Our target is an acyl-CoA oxidase C-terminal domain-containing protein from Peronosporaceae, or possibly one domain of it: MQFIANIGKPSYSQPRSKQQWLGLDTFVDVYQQRFLHLLGELEQKVVAEPSTAAGIQNNSMHCYKLANAYTYLVLVTNFVEAVRSPSTLTSERLSSAEILHVLQLLCRLFTLTQLDTFAGEFIESGCVFPTDMPLIRANIEELLVQIRPHAVTLVDGFNLSDHVLNSTLGRYDGNVYEALYESAQHDPLNHSSDKVALHELLRPIRDEIARETASKSRL

We start from this 63-residue minibinder: SLEDILKEMIRFFISDPGQREFLRNSDEGFPFLLFFYNLSQDISEENGDDDVIDIVDELLESL

The predicted pose of the binder on its target:
């Protein structure tokens, strides 16, 4: 978490082009800046309280925002890293290069849809500007067009991370969500706060934590 | 500081049975577990002490 040393330091971001809003390193940077901003705000709220414990208890909604911001930062960072290398996934229908391309589309879609959903937090952080939002939304629409031919193949062909991808798409545009995933789930998704989506996205990490807890007295 | 905030968030969950039940049985609790576990590892490595790890360990044992 080397970027945490930058808490409280000013950000000098500028509005970006539509093409810059497809950059994988841009995604990691703006998610880091949102997390740092929420952390700095929570620190200020806590300092205004008689104790740190009281500060935490009285600002529980801000603690929720902070935990969610960290979680999506981890997911975006891991997804960006995963799509920089050839995929280990295999498919009867797609070559390794086609799989990587589709995963890059999904990484961009996942990242931009969550950015759009939480635009207020990103704009308040100073790393995203109101003039960026129409460009981000235009990219989301174009990505959905590019992904649509692959929707059935994605559900069938990508076994290990399919729950993560399904949850990511479930928050954006109800029509695309309903068309791609509803029949496969048979589950009424709760769209408030992304609760079910977040669980499916983090399931591999949650399983790692459970293994570590069971195997040793540490943690 | 970040470490103090993290410690007090974890202590809040230790002290409140409802919050611990939230962590055990709710998909909504997982962001807190990820936050507590991963960030405490980074802080412990950075600071060279295990104070935050010991508190996280106490929470996990209570689950």
């Amino acid at each position: 978490m080397q970027f945490i040393a930058n808490i409280g330091k000013p950000s000098y971001s500028q509005p970006r082009s539509k093409q810059q809003w497809l950059g994988l390193d841009t995604f990691v940077d703006v998610y880091q800046q949102r997390f740092l901003h929420l952390l700095g705000e929570l620190e200020q709220k806590v300092v205004a309280e008689p104790s740190t414990a009281a500060g935490i208890q009285n600002n529980s909604m801000h603690c929720y925002k902070l935990a969610n911001a960290y979680t999506y930062l981890v997911l975006v960072t891991n997804f960006v890293e995963a799509v920089r290398s050839p995929s280990t996934l295999t498919s009867e229908r797609l070559s390794s290069a086609e799989i990587l391309h589709v995963l890059q589309l999904l990484c961009r879609l996942f990242t931009l849809t969550q950015l759009d959903t939480f635009a207020g937090e990103f704009i308040e952080s100073g790393c995203v500007f109101p003039t960026d939002m129409p460009l981000i939304r235009a990219n989301i629409e174009e990505l959905l067009v590019q992904i649509r031919p692959h929707a059935v193949t994605l559900v069938d062909g990508f076994n290990l991370s399919d729950h993560v991808l399904n949850s990511t798409l479930g928050r954006y545009d109800g029509n695309v969500y309903e068309a791609l995933y509803e029949s496969a789930q048979h589950d009424p998704l709760n769209h408030s706060s992304d609760k079910v989506a977040l669980h499916e996205l983090l399931r591999p990490i949650r399983d790692e934590i459970a293994r570590e807890t069971a195997s040793k007295s540490r943690l | 500081s970040l470490e103090d905030i993290l410690k007090e968030m974890i202590r809040f969950f230790i002290s409140d049975p409802g919050q611990r039940e939230f962590l055990r049985n709710s998909d909504e609790g997982f962001p807190f577990l990820l936050f507590f576990y991963n960030l405490s590892q980074d802080i412990s490595e950075e600071n060279g002490d295990d104070d935050v790890i010991d508190i996280v360990d106490e929470l996990l044992e209570s689950l």

It rests on the target through two helices. On helix 1, Leu2, Ile5, Met9 and Phe12 cover a patch including target Leu39, Glu43, Ile56 and Gln57. On helix 3, Phe32, Leu34 and Phe35 lie along target Tyr64, Ala67, Tyr70 and Thr71.

Every structure and binding change I describe is a computational prediction, not an observation. All edits are to the binder, and each mutant is built on and compared with the best design so far, the reference.

## Position 32

In a word, the prediction for Phe32 to Tyr is better. The ring keeps target Tyr64 and Ala67, adds Cys63, and now hydrogen-bonds to the Tyr64 backbone as the binder shifts. The hydroxyl probably helps by adding a polar anchor without sacrificing packing. This becomes the reference.

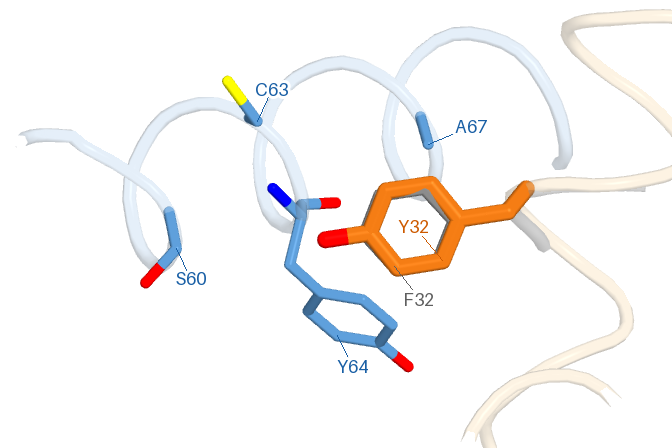
Phe32 to Tyr near target Cys63, Tyr64 and Ala67, with the old side chain gray, the new orange and target residues blue. Dashes in these pictures mark polar contacts in a single prediction; the text goes by what most predictions agree on, which may be fewer bonds.

## Positions 8 and 31

Given Glu8 to Leu and Pro31 to Lys, we expect greatly diminished binding. Leu8 adds target Ile56, while Lys31 gives up target Ala67 and hydrogen-bonds to Tyr64 and Asn68. Those contacts look attractive and don't explain the loss.

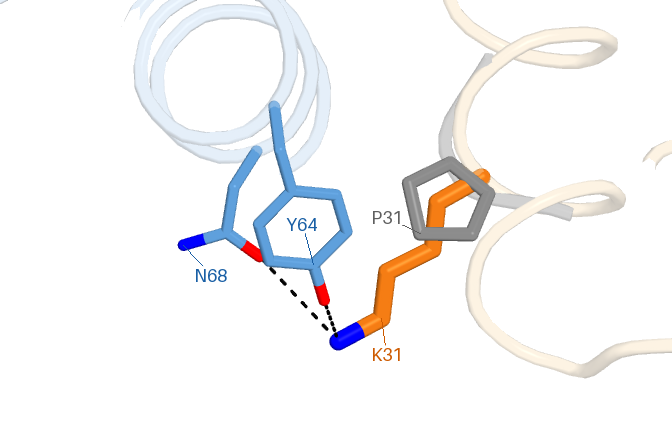
Pro31 to Lys beside target Tyr64 and Asn68.

## Positions 21, 28, 33 and 34

After Glu21 to Asp, Glu28 to Asp, Leu33 to His and Leu34 to Ala, predicted affinity is much lower, with no reliable placement. Only Leu34 has a firm contact beforehand, on target Thr71, so I suspect its truncation, though I can't isolate it.

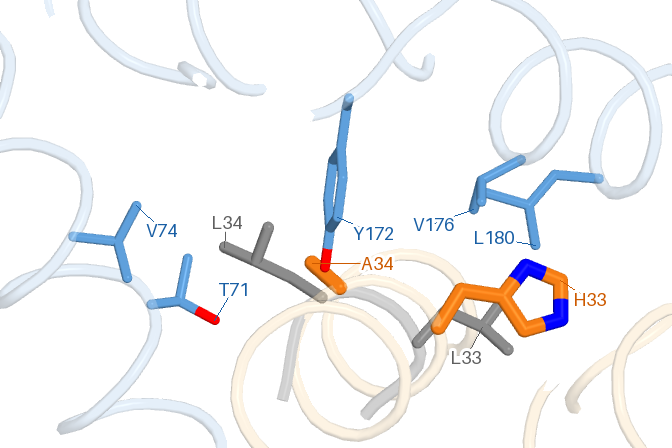
Leu34 to Ala and Leu33 to His on the reference pose, with target Thr71 and Val74.

## Position 32 again

Computationally, the mutant carrying Tyr32 to Glu binds far less favorably than the reference. Glutamate still reaches target Tyr64 and Ala67 but loses Cys63 and the backbone hydrogen bond. This largely nonpolar patch seems to prefer a ring to a charge.

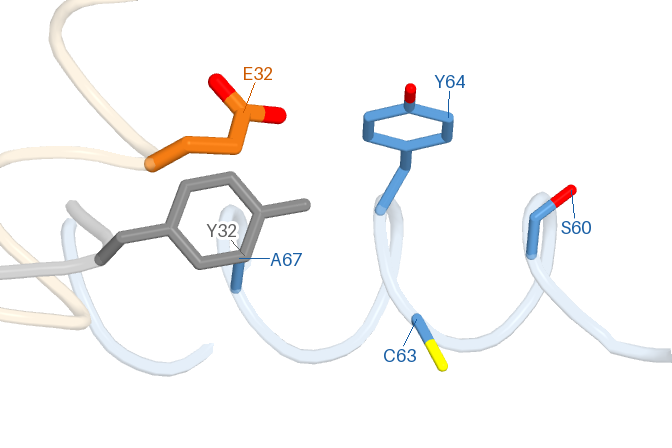
Tyr32 to Glu near target Cys63, Tyr64 and Ala67.

## Position 35

My one-word forecast for Phe35 to Val is worse. Valine retains target Ala67 and Tyr70 but loses the target's Phe35 and Leu66. Being hydrophobic is apparently insufficient here without the reach.

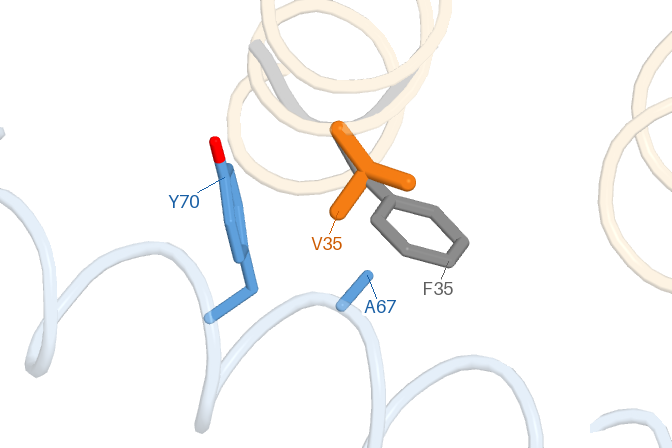
Phe35 to Val against target Ala67 and Tyr70.

## Position 5

Given Ile5 to Val, the model expects sharply diminished binding and cannot settle on a pose. Isoleucine sits against target Leu42 and Glu43. Valine is just one carbon smaller, which suggests helix 1 needs a close fit here.

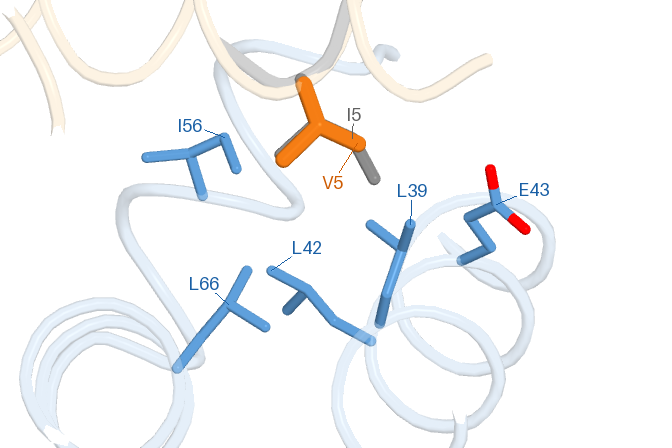
Ile5 to Val on the reference pose, near target Leu42, Glu43 and Ile56.

## Positions 12 and 30

After Phe12 to Gln and Phe30 to Leu, computed affinity is much higher. Gln12 preserves packing with target Ile56 and Gln57, and its amide hydrogen-bonds to the backbone of target Ala53. Phe30 has no stable partner in the reference, whereas Leu30 meets target Arg206 in a shifted pose. Either edit could be responsible, and we carry both forward.

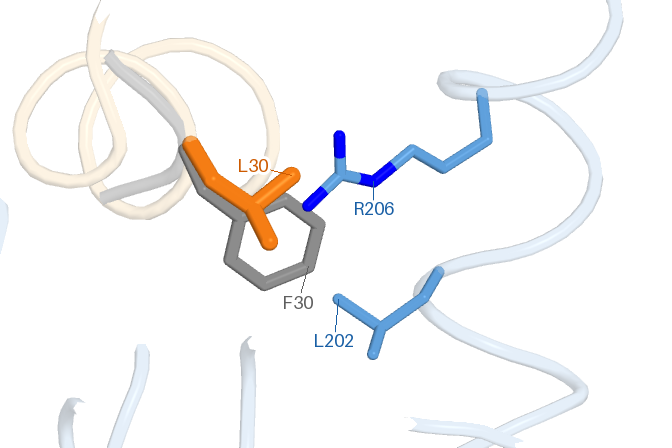
Phe30 to Leu near target Leu202 and Arg206.

## Positions 27, 28, 31 and 63

With Asp27 to Phe, Glu28 to Asn, Pro31 to Leu and Leu63 to Phe, modelled binding compares very poorly with the reference. No trustworthy pose emerges. In the reference, Glu28 touches target Tyr64 and the Pro31 backbone hydrogen-bonds to target Thr71, an arrangement these edits may disturb.

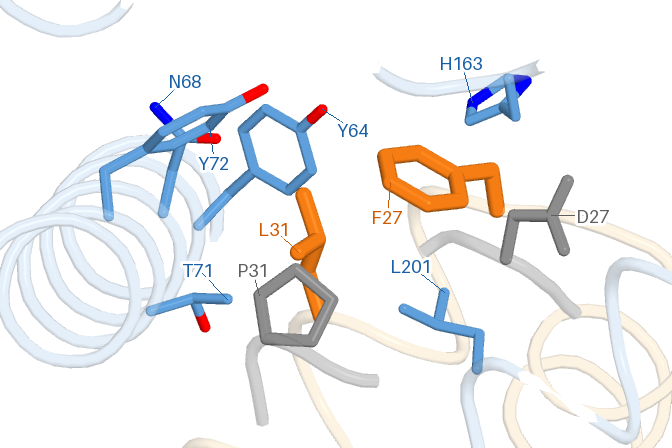
Pro31 to Leu and Asp27 to Phe, with target Tyr64, Asn68 and Thr71.

## Positions 12, 28, 34 and 35

I'd sum up the prediction for Gln12 to Asn, Glu28 to Arg, Leu34 to Ala and Phe35 to Lys as far worse. All the replaced residues touch the target, and the mutant's placement is uncertain. Putting a charge where Phe35 meets target Ala67 and Tyr70 is one plausible cost.

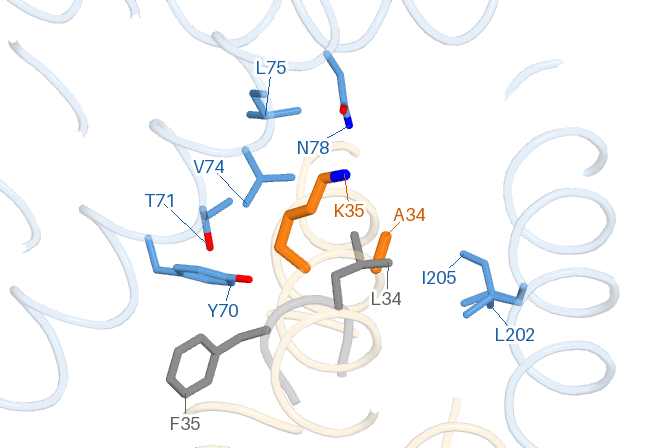
Phe35 to Lys and Leu34 to Ala near target Tyr70, Thr71 and Val74.

## Positions 1, 35, 37 and 42

Given Ser1 to His, Phe35 to Trp, Tyr37 to Met and Asp42 to Trp, expected binding falls steeply, leaving no dependable pose. Tryptophan might crowd target Ala67 and Tyr70 at position 35, or forfeit Asp42's hydrogen bond to that tyrosine.

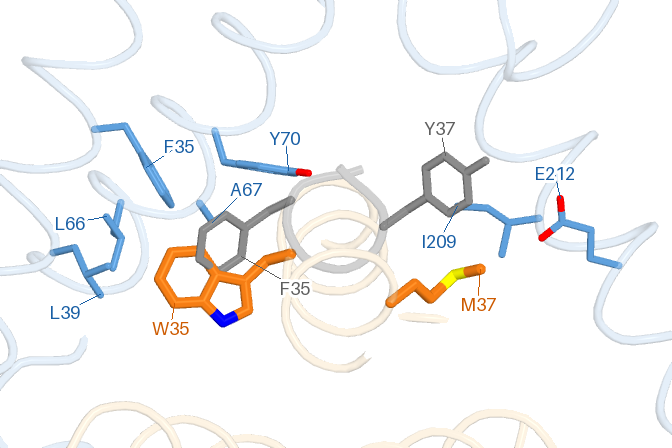
Phe35 to Trp and Tyr37 to Met, with target Ala67, Tyr70 and Glu212.

## Position 42

After Asp42 to Trp alone, predicted affinity is again much lower. Tryptophan keeps target Met1 and adds Ile4, but the hydrogen bond to target Tyr70 disappears. The binder also shifts, breaking its Phe35 backbone bond to target Thr71. Extra packing apparently cannot replace those polar links.

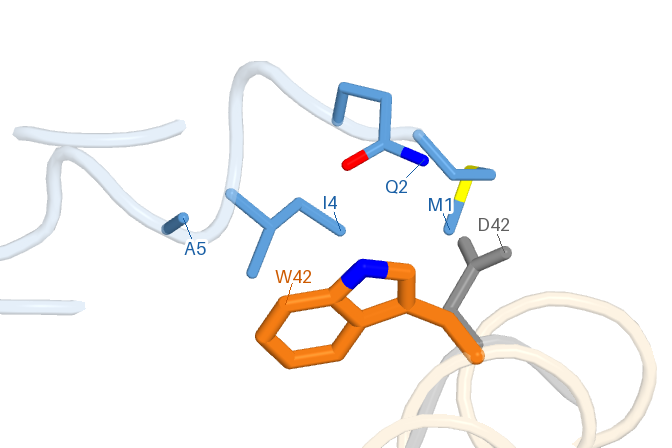
Asp42 to Trp beside target Met1 and Ile4.

## Positions 5, 28, 30 and 37

Computationally, the mutant carrying Ile5 to Arg, Glu28 to Phe, Leu30 to Trp and Tyr37 to Val binds far less favorably, and cannot be placed with confidence. Ile5, against target Leu42 and Glu43, is already sensitive to change, and tryptophan may be too bulky beside target Arg206.

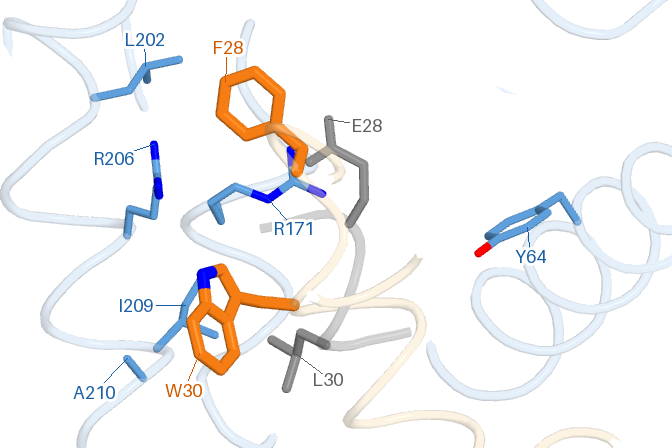
Leu30 to Trp and Glu28 to Phe, with target Tyr64, Leu202 and Arg206.

## Positions 1, 34, 42 and 60

For Ser1 to Gly, Leu34 to Phe, Asp42 to Glu and Leu60 to Ile, my word for the prediction is better. Where Leu34 touches only target Thr71, Phe34 also reaches target Tyr70, Val74, Leu202 and Ile205. Glu42 preserves aspartate's contacts, Ile60 on helix 4 gains target Ile209, and position 1 stays marginal. Filling a hydrophobic pocket with Phe34 is a tempting explanation, but no mutant isolates it. All four edits enter the reference.

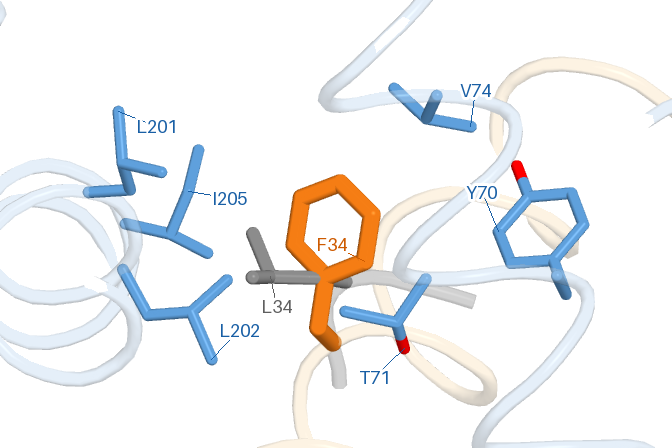
Leu34 to Phe among target Tyr70, Thr71, Val74, Leu202 and Ile205.

## Positions 12, 28, 34 and 57

Given Gln12 to Glu, Glu28 to Tyr, Phe34 to Tyr and Asp57 to Ala, the model expects much weaker binding. Glu12 lacks the amide donor and loses the bond to target Ala53. Tyr34 keeps its neighbors but brings a hydroxyl into mostly nonpolar surroundings. Either might outweigh Tyr28's firmer contact with target Tyr64.

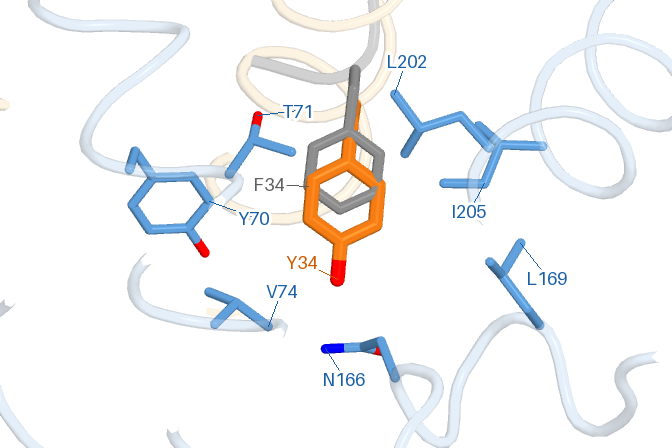
Phe34 to Tyr among target Tyr70, Val74, Leu202 and Ile205.

## Positions 9, 31, 34 and 35

After Met9 to Glu, Pro31 to Tyr, Phe34 to Leu and Phe35 to Arg, computed affinity is far lower and the pose unresolved. In the reference, Met9 lies against target Ile56 and Cys63, and Phe35 against target Leu66, Ala67 and Tyr70. Burying charges in either place is probably costly.

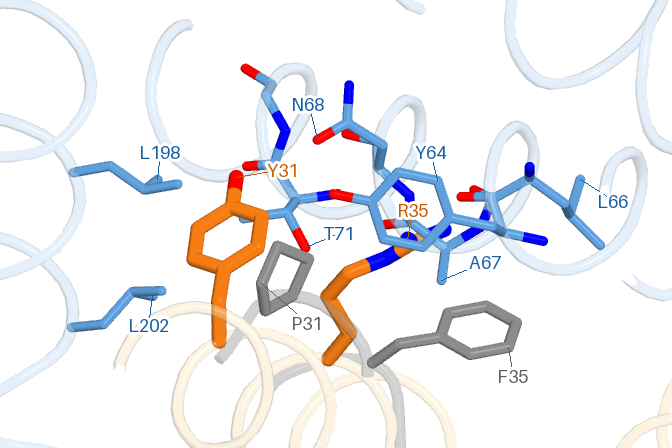
Phe35 to Arg and Pro31 to Tyr on the reference pose, with target Leu66, Ala67 and Thr71.

## Positions 27 and 39

In the model, the mutant carrying Asp27 to Gln and Leu39 to Met binds less favorably than the reference. Gln27 engages target His199 more firmly, and Met39 adds target Phe3 and Ile4. However, Asn38 and the position 39 backbone lose hydrogen bonds to target Tyr70, as Pro31 does to target Thr71. That looks like a poor trade.

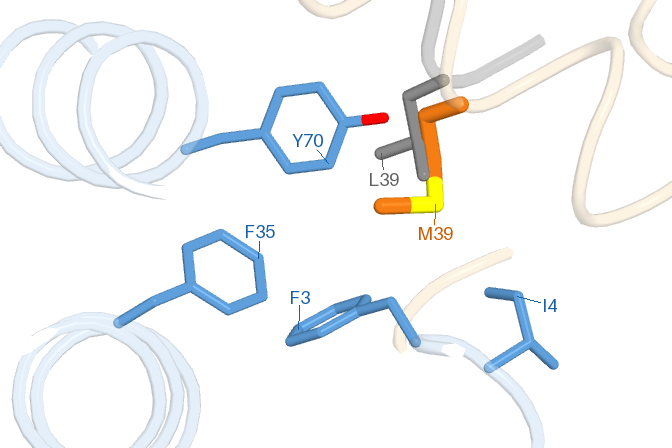
Leu39 to Met near target Phe3, Ile4 and Tyr70.

## Positions 35, 37, 45 and 46

In short, the forecast for Phe35 to Arg, Tyr37 to Phe, Glu45 to Leu and Glu46 to Met is far worse. Without a credible pose I can only infer why: arginine brings charge to a nonpolar site, and Phe37 lacks the hydroxyl for bonding to target Glu212.

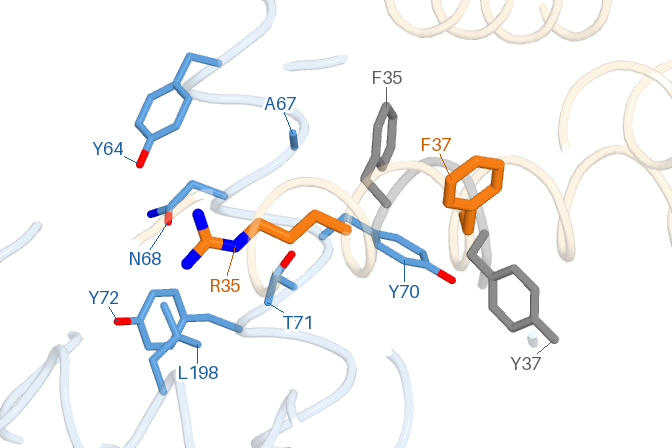
Phe35 to Arg and Tyr37 to Phe on the reference pose, with target Ala67, Tyr70 and Thr71.

## What this target wants

Our best design, predicted to bind far better than the start, is: GLEDILKEMIRQFISDPGQREFLRNSDEGLPYLFFFYNLSQEISEENGDDDVIDIVDELIESL

It carries Ser1 to Gly, Phe12 to Gln, Phe30 to Leu, Phe32 to Tyr, Leu34 to Phe, Asp42 to Glu and Leu60 to Ile.

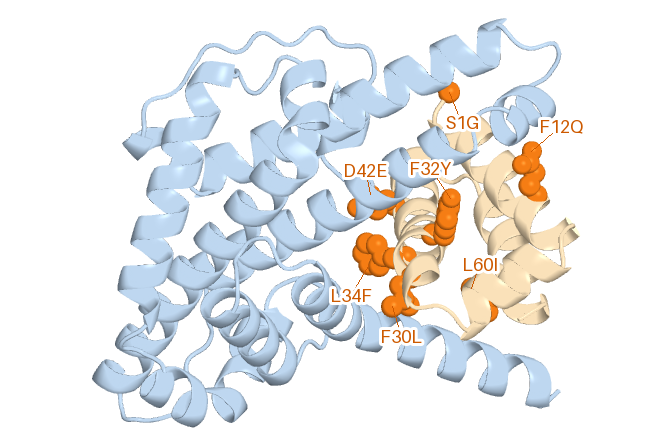
The final complex, target pale blue and binder pale orange, with changed side chains as orange spheres.

On helix 1, the predictions favor nonpolar Leu2, Ile5 and Met9 against target Leu39, Leu42 and Ile56, with Gln12 donating a hydrogen bond to the target's Ala53 backbone.

On helix 3, they favor aromatic rings: Tyr32 on target Tyr64 and Ala67, although its early hydrogen bond is absent from the final pose; Phe34 between target Val74 and Ile205; and Phe35 on target Leu66 and Tyr70. Leu30 and helix 4's Ile60 extend the packing toward target Leu202 and Ile209. Around that core they favor hydrogen bonds, from the Pro31 backbone to target Thr71, Tyr37 to target Glu212, and Asn38, the Leu39 backbone and an acidic residue 42 to target Tyr70.

Single edits give the clearest predicted warnings: avoid shrinking Ile5 or Phe35, putting glutamate at 32, or putting tryptophan at 42. More tentatively, the combined edits argue against burying charges and against trading hydrogen bonds for extra packing.